Side-chain changes in an antibody Fv modelled against a DUF2958 protein

The surface that the binder covers is made mostly of loops, bordered by a stretch of helix and part of a strand, and it mixes nonpolar side chains with polar and charged ones. It belongs to a bacterial DUF2958 domain-containing protein, of which the sequence here may be a single domain. All structures and binding effects described below are inferred by computation, and none has been measured.

Target sequence: MKLLTQEIKNKLPKLYETESVPLKEKEIVCKFFNPCGAGTWYVVEGQQEEDNFILWGLVDLHEQEFGYFSLKELESIRLPFGLKIERDLHFTDSQVKDFWDRAWPKSLLRGL

Starting Fv: VH: EVQLVESGGGLVQPGGSLRLSCAASGYTFGGYFMHWVRQAPGKGLEWVGYNLHLLGMINYNEKFKGRFTISSDKSKNTAYLQMNSLRAEDTAVYYCSRLTSDSAFDYWGQGTLVTVSS VL: DIQMTQSPSSLSASVGDRVTITCRASQAIGNYLAWYQQKPGKAPKLLIYSASSLQTGVPSRFSGSGSGTDFTLTISSLQPEDFATYYCQEANIDGATFGQGTKVEIK

Predicted structure:
């Protein structure tokens, strides 16, 4: 399974394109998850960078944080039994507030 | 080519601390589980623990919980094993090795010797 | 916790002999079993993964079989360089377990 299809790339706002949208109202375009345990990536923005695709969104590993993550790195993850990070094929249109309702996270503030 | 190089072993007194390093190259660090495995003189292989950097996953053999801490630094492509409250029975060669998706250890470092004695 | 039990603990054999080593897991592990060779003063070397798949660069005289709980490593015609200690291993998300080892010695 591809984590990021051309259709999804076409839908994704480029990095910083949603900066004027309030954080909780930003739309989540797709969701990736770890089938073996902790790890969920709610993807809001993305941009091609040379031979990689840089994503931004809500990352839920051990705590929820907003940040950048690399498509190339996610695709490099080798889980037991031949498993990999997957895209949720049943994911429907959602906003950041559907998964995160806290005050502003201390780890992200730099002008999205 | 994949290479793993352990360092930081040496002689330490009981109750002491030591940090081992495993420098990795030749592949995407953090995408593979990195395991620590030790071997006491004349004994078999004993699993110590692992981390998977990109997912922040860490686990330990119950035997070492509270004394050993595994960490990594992606910018240096290096995994660490911090060993505290060392005992004579911790004397061993310590290896790092990456685990494949087939649940096998395909590359190993050469090991670093830790000797704990009074 | 999964326990891995190898048999025998040691054996003596001559060059040209067929050698068989067994490994039993305390729980079913599918085919996720690996075999390693270790010579004194050296790191272990992967021989077989996925129970029966030969690692690149390993001589074809080595073979593996089994699934579930019972696994076998076979050396079809022992060579001088094969005198070593052999380990089986499983791993899952909880960690890894090695068998206690089988020392293969010259007779």
């Amino acid at each position: 399974m591809k984590l990021l299809t051309q259709e999804i790339k076409n839908k994704l706002p480029k990095l910083y394109e949603t900066e004027s949208v309030p954080l909780k109202e930003k739309e989540i375009v797709c969701k990736f998850f770890n089938p073996c345990g902790a790890g969920t990536w709610y993807v809001v923005e993305g941009q091609q960078e040379e031979d990689n695709f840089i994503l931004w969104g809500l990352v839920d590993l051990h705590e929820q944080e907003f940040g950048y993550f690399s498509l190339k790195e996610l695709e490099s993850i080798r889980l037991p039994f031949g498993l990999k990070i997957e895209r949720d094929l049943h994911f429907t249109d959602s906003q950041v507030k559907d998964f995160w309702d806290r005050a502003w996270p201390k780890s992200l503030l730099r002008g999205l | 080519e994949v290479q793993l190089v352990e360092s930081g072993g040496g002689l330490v007194q009981p109750g002491g601390s030591l940090r081992l390093s495993c420098a990795a190259s030749g592949y995407t660090f953090g995408g593979y589980f990195m395991h620590w495995v030790r071997q006491a003189p004349g004994k078999g292989l004993e699993w110590v623990g692992y981390n998977l950097h990109l997912l922040g996953m860490i686990n330990y053999n119950e035997k070492f919980k509270g004394r050993f801490t595994i960490s990594s630094d992606k910018s240096k492509n290096t995994a660490y094993l911090q060993m505290n409250s060392l005992r004579a029975e911790d004397t061993a060669v310590y290896y790092c090795s990456r685990l494949t998706s087939d649940s096998a250890f395909d590359y190993w470092g050469q090991g670093t010797l830790v000797t704990v004695s009074s | 916790d999964i326990q891995m039990t190898q048999s025998p603990s040691s054996l003596s054999a001559s060059v040209g002999d067929r050698v068989t080593i067994t490994c039993r897991a305390s729980q079913a592990i599918g085919n996720y079993l690996a075999w390693y060779q270790q010579k004194p003063g050296k790191a272990p070397k992967l021989l077989i993964y996925s129970a029966s798949s030969l690692q690149t660069g390993v001589p074809s005289r080595f073979s593996g079989s089994g699934s579930g709980t019972d696994f076998t490593l076979t050396i079809s015609s022992l060579q001088p360089e094969d005198f070593a200690t052999y380990y089986c291993q499983e791993a899952n998300i909880d960690g890894a377990t090695f068998g206690q080892g089988t020392k293969v010695e010259i007779k």

Binder residues are marked HC for the heavy chain or LC for the light chain, and unmarked residues belong to the target. Numbering runs sequentially along each chain and follows no antibody convention. In the starting model, CDR-H1, CDR-H3, CDR-L1 and CDR-L3 gather around the target loop from R78 to G82, while CDR-H2 lies against W41, H62, E73, I77 and I85. Each trial is compared with the best design so far, called the reference.

Trial 1 makes the mutation LC Y32W in CDR-L1, where the tyrosine rests against F81. The variant scores above the starting design and becomes the reference. Tryptophan keeps the same partner, and its larger ring system probably covers more of the phenylalanine.

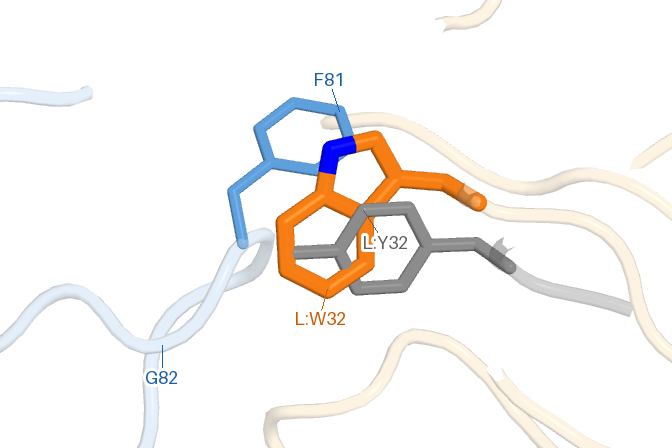
LC Y32W, with the old side chain in gray, the new one in orange, and target F81 and G82 in blue. The close-ups each come from a single predicted structure, whose polar contacts are dashed; a bond that most other predictions lack is treated as absent in the text.

Trial 2 introduces HC G31D in CDR-H1, at a glycine whose backbone hydrogen-bonds to that of R78. Predicted affinity falls sharply, and the reference stands. The variant cannot be placed reliably on the target. One possibility is that so close an approach between backbones leaves little room for a charged side chain.

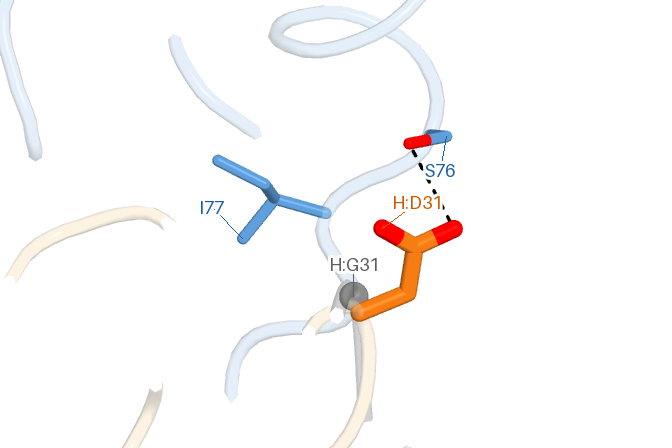
HC G31D beside target S76 and I77.

In trial 3, HC S103F replaces a CDR-H3 serine that only grazes P80 and F81. The design is far inferior by the score and is set aside. No dependable binding geometry emerges, which suggests that a phenyl ring may be too large for the space beside the loop.

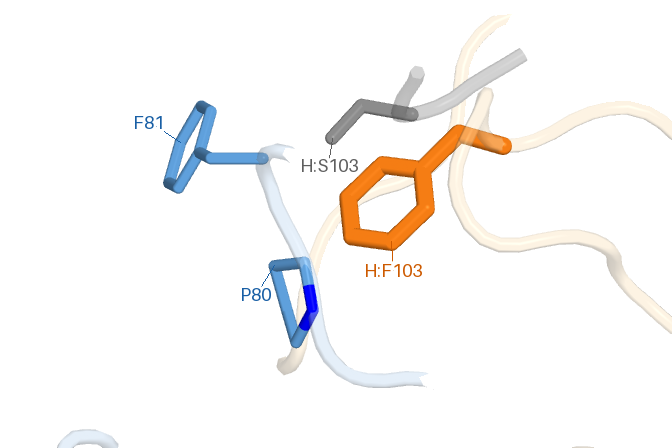
HC S103F with target P80 and F81.

Trial 4 makes HC S103T at the same serine, on the fringe of P80 and F81. The mutation is predicted to improve binding and is carried forward. Threonine sits against both residues, although HC L55 loses touch with I85. The added methyl group plausibly fills a small gap while the hydroxyl is preserved.

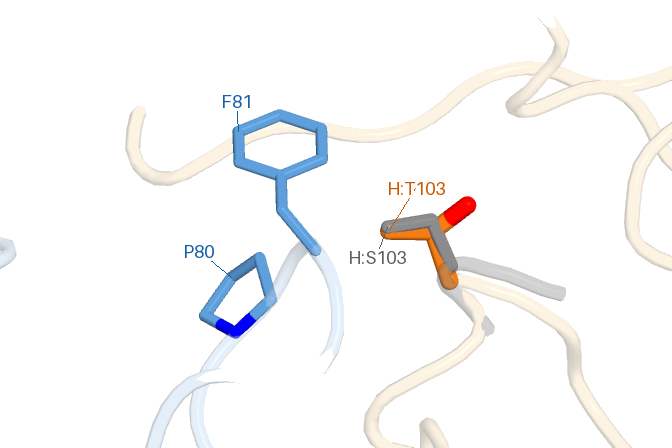
HC S103T with target P80 and F81.

Trial 5, HC L54G, removes a CDR-H2 side chain that lies across E73 and I77. It scores far below the reference and is discarded. The modelled complex is too uncertain for its contacts to be read. Glycine presumably gives up nonpolar contact near the target helix, and it may also loosen the binder loop.

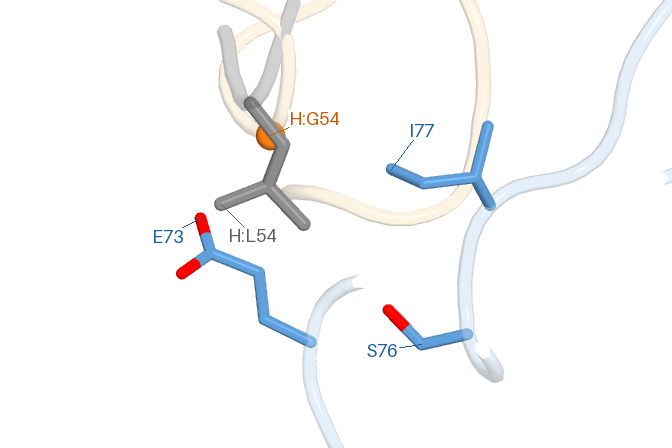
HC L54G near target E73, S76 and I77.

Trial 6 applies HC T103I to the threonine that meets P80 and F81. Predicted affinity falls steeply, so threonine stays. Isoleucine still touches both residues, but a contact between LC N92 and F81 disappears. Extra bulk or the missing hydroxyl could be responsible, though the contacts hardly explain so large a drop.

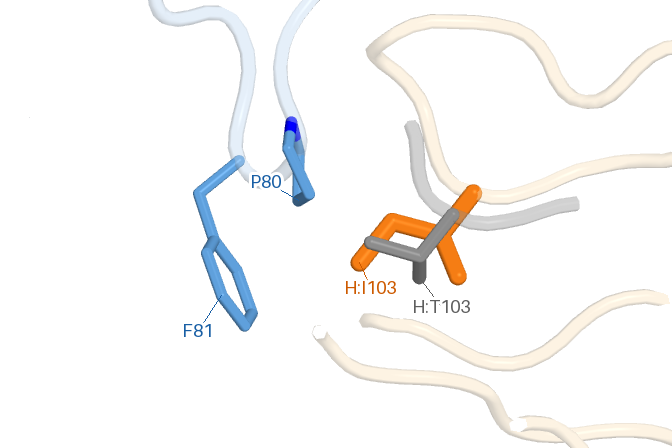
HC T103I beside target P80 and F81.

In trial 7, HC M57I alters a CDR-H2 methionine that just brushes N34. The variant is inferior by the score and is not kept. Isoleucine is equally marginal against N34, while LC I93 loses its contact with P80. Any cost of the branched side chain therefore seems to be indirect, perhaps through a small change in how the Fv sits.

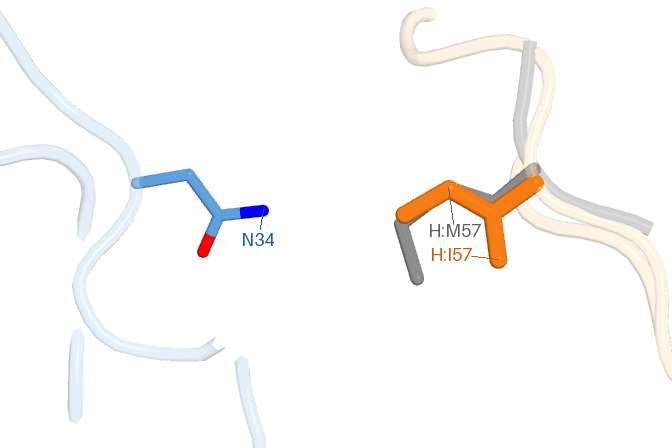
HC M57I near target N34.

Trial 8 makes LC W32M, exchanging the tryptophan that lies against F81. This is predicted to impair binding, and tryptophan is retained. Methionine also reaches F81, and HC L55 regains I85, but a flexible chain probably matches the phenyl ring less well than a broad, flat indole does.

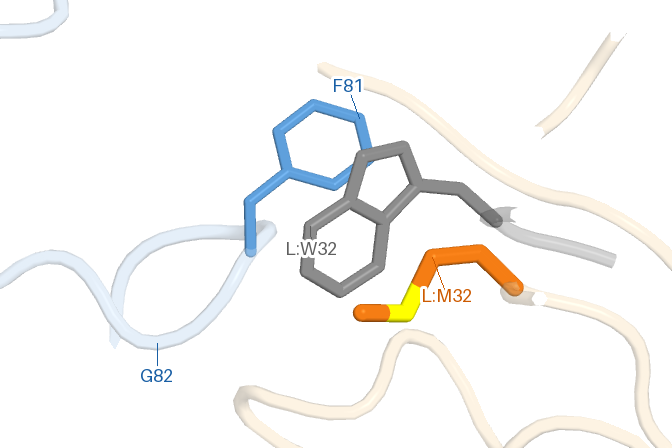
LC W32M with target F81 and G82.

Trial 9, HC T103K, puts lysine where threonine contacts P80 and F81. The design scores far below the reference, which is unchanged. No trustworthy arrangement of the complex is found. A long, charged side chain is likely to be both crowded and poorly solvated against these nonpolar rings.

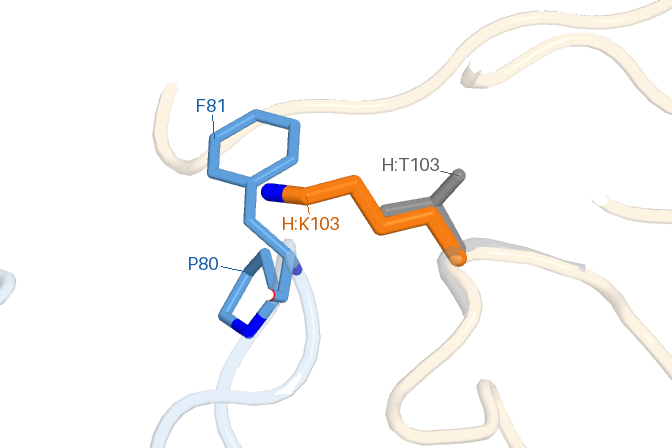
HC T103K superimposed on the reference complex, with target P80 and F81.

Trial 10 introduces HC F33A in CDR-H1, where the phenylalanine of the reference touches L79 and P80. Predicted affinity falls by a wide margin, and the mutation is dropped. The binder shifts on the target, leaving alanine only just in reach of S76. HC T103 parts from P80 and F81, and LC I93 from P80, so the large side chain appears to help seat the target loop against the other CDRs.

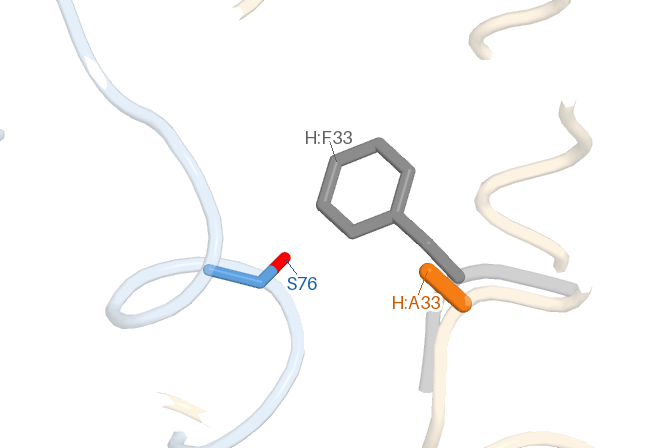
HC F33A near target S76, with the reference binder superimposed on the variant complex.

In trial 11, LC W32R replaces the indole resting on F81. The result is far inferior by the score and is not adopted. Its position on the target is uncertain. Arginine is large and has a planar end, but burying its charge beside F81 may cost more than any interaction with the ring returns.

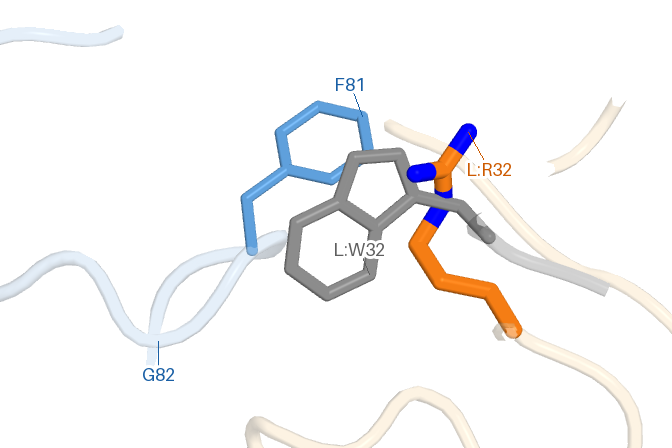
LC W32R with target F81 and G82.

Trial 12 makes HC T28N in CDR-H1, at a threonine that leans on S76 in the target helix. Predicted affinity rises, and this design becomes the reference. Asparagine forms a hydrogen bond to S76, and elsewhere LC I93 gains contact with C36. The amide is plausibly a better partner for this polar site, although the distant contact may contribute too.

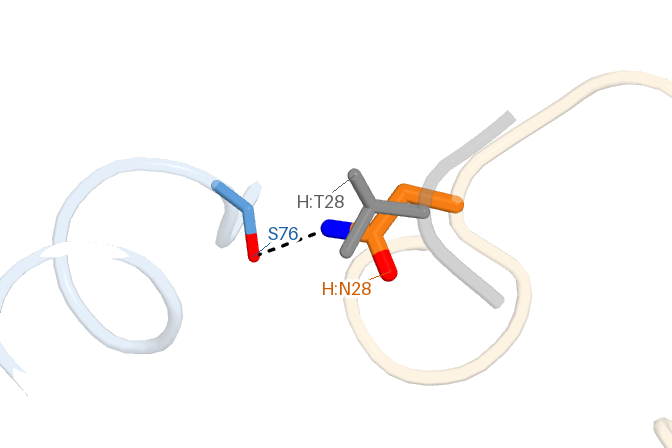
HC T28N beside target S76.

Trial 13 tests HC F33M at the phenylalanine touching L79 and P80. It scores about level with the reference, so phenylalanine remains. Methionine meets P80 but not L79. HC T103 gains a hydrogen bond to the F81 backbone while losing P80, and the backbone hydrogen bonds from HC L55 to H62 and from HC S101 to F81 are lost. Set beside the alanine result, this suggests that nonpolar bulk matters more here than aromaticity.

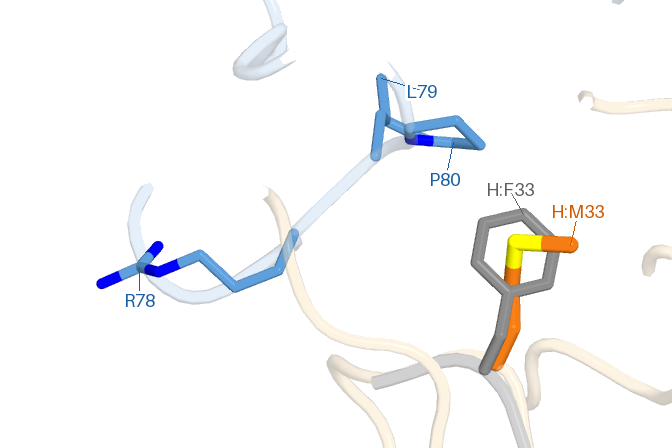
HC F33M with target R78, L79 and P80.

In trial 14, LC N92I changes a CDR-L3 asparagine that lies against F81. The mutation is predicted to impair binding and is left out. Isoleucine still meets F81, and HC T103 gains a hydrogen bond to that residue's backbone. However, HC F33 loses L79, and LC I93 loses C36 and P80, so the branched side chain may disturb the fit around it.

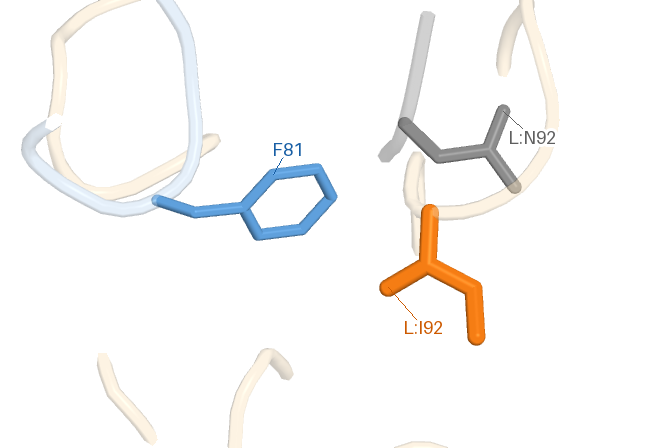
LC N92I beside target F81.

Trial 15, HC T103S, restores the starting residue where threonine contacts P80 and F81. It scores far below the reference, and threonine is kept. Serine once more only skims the pair, with no other change in contacts. This supports the inference that the methyl group supplies useful packing.

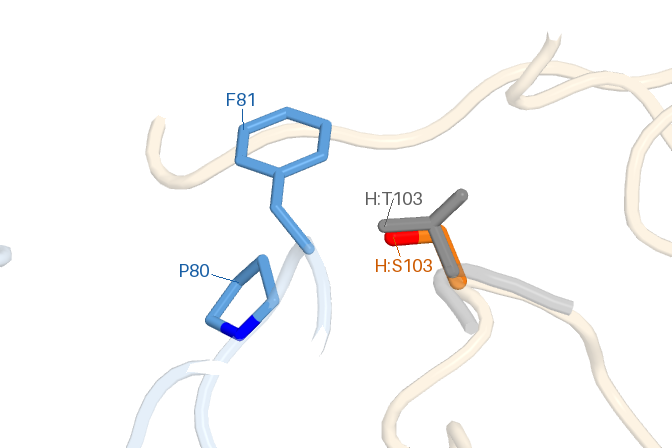
HC T103S with target P80 and F81.

Trial 16 makes HC L55V in CDR-H2. In the current reference, this leucine nestles among W41, I77 and I85, and its backbone hydrogen-bonds to H62. Predicted affinity falls, and the reference holds. Valine keeps only the contact with W41, apparently being too short to span the hydrophobic patch.

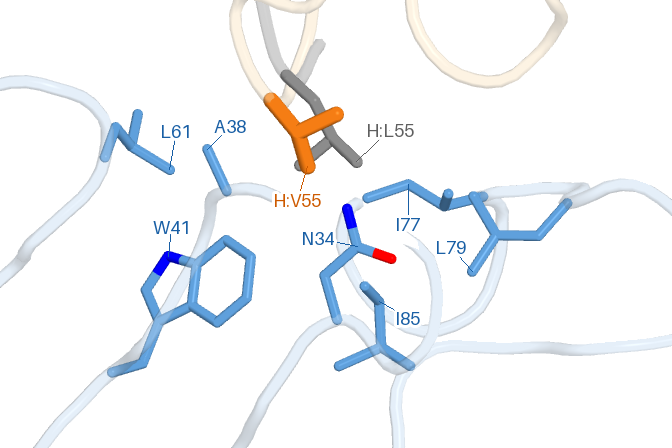
HC L55V among target residues including W41, I77 and I85.

Trial 17 introduces HC L55Y at the same leucine, with its contacts to W41, I77, I85 and H62. The change is predicted to impair binding severely and is not carried forward. The complex cannot be modelled with confidence. A rigid ring tipped with a hydroxyl is probably too large or too polar for the space that leucine occupies.

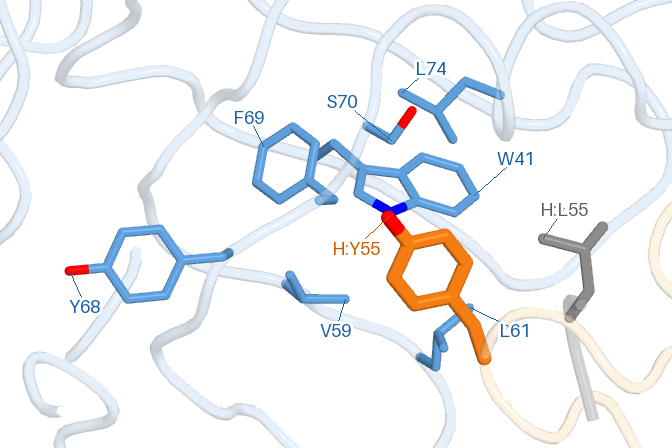
HC L55Y with target residues including W41, L61, Y68 and L74.

In trial 18, HC S101D alters a CDR-H3 serine whose main chain hydrogen-bonds to those of F81 and G82. The variant is inferior by the score, and serine stays. Aspartate preserves those bonds, lies against R78 and forms a salt bridge with it, so the contacts do not explain the result. The cost of stripping water from the carboxylate may outweigh the new ion pair.

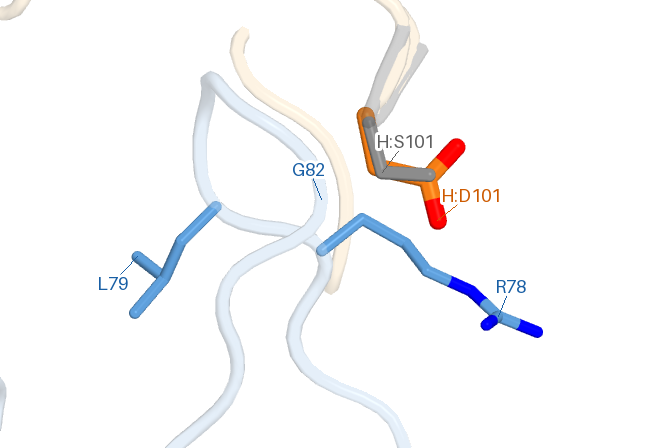
HC S101D with target R78, L79 and G82.

The best design overall is the one from trial 12, which combines HC T28N/S103T with LC Y32W. It scores far above the starting Fv, and its interface is predicted with moderate confidence.

Final Fv: VH: EVQLVESGGGLVQPGGSLRLSCAASGYNFGGYFMHWVRQAPGKGLEWVGYNLHLLGMINYNEKFKGRFTISSDKSKNTAYLQMNSLRAEDTAVYYCSRLTSDTAFDYWGQGTLVTVSS VL: DIQMTQSPSSLSASVGDRVTITCRASQAIGNWLAWYQQKPGKAPKLLIYSASSLQTGVPSRFSGSGSGTDFTLTISSLQPEDFATYYCQEANIDGATFGQGTKVEIK

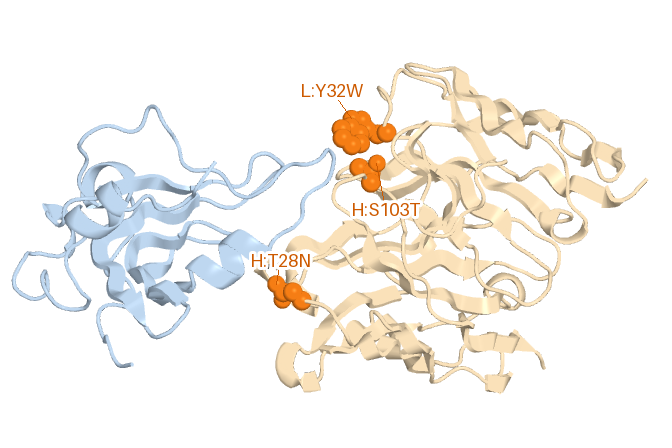
The whole final complex, with the target in pale blue, the binder in pale orange, and the side chains that differ from the start as orange spheres.

The predictions favor a binder that fits closely around P80 and F81. LC position 32 does best with a broad aromatic side chain, tryptophan ranking above tyrosine, methionine and arginine. HC position 103 has a narrow preference for threonine, with serine apparently too small and isoleucine, phenylalanine and lysine too large or chemically mismatched. HC position 33 calls for nonpolar bulk, from either phenylalanine or methionine. LC N92 and LC I93 complete this part of the interface, while HC G31 and HC S101 hold the target loop through backbone hydrogen bonds.

On the neighboring surface, the models favor leucine at HC position 54 against E73 and I77, leucine at HC position 55 among W41, I77 and I85, and a hydrogen-bonding asparagine at HC position 28 facing S76. They disfavor trimming the large nonpolar side chains, enlarging those at HC positions 55 and 103, and placing isoleucine at HC position 57 or LC position 92. Every charge introduced around the target loop lowers predicted affinity, even the one that forms a salt bridge.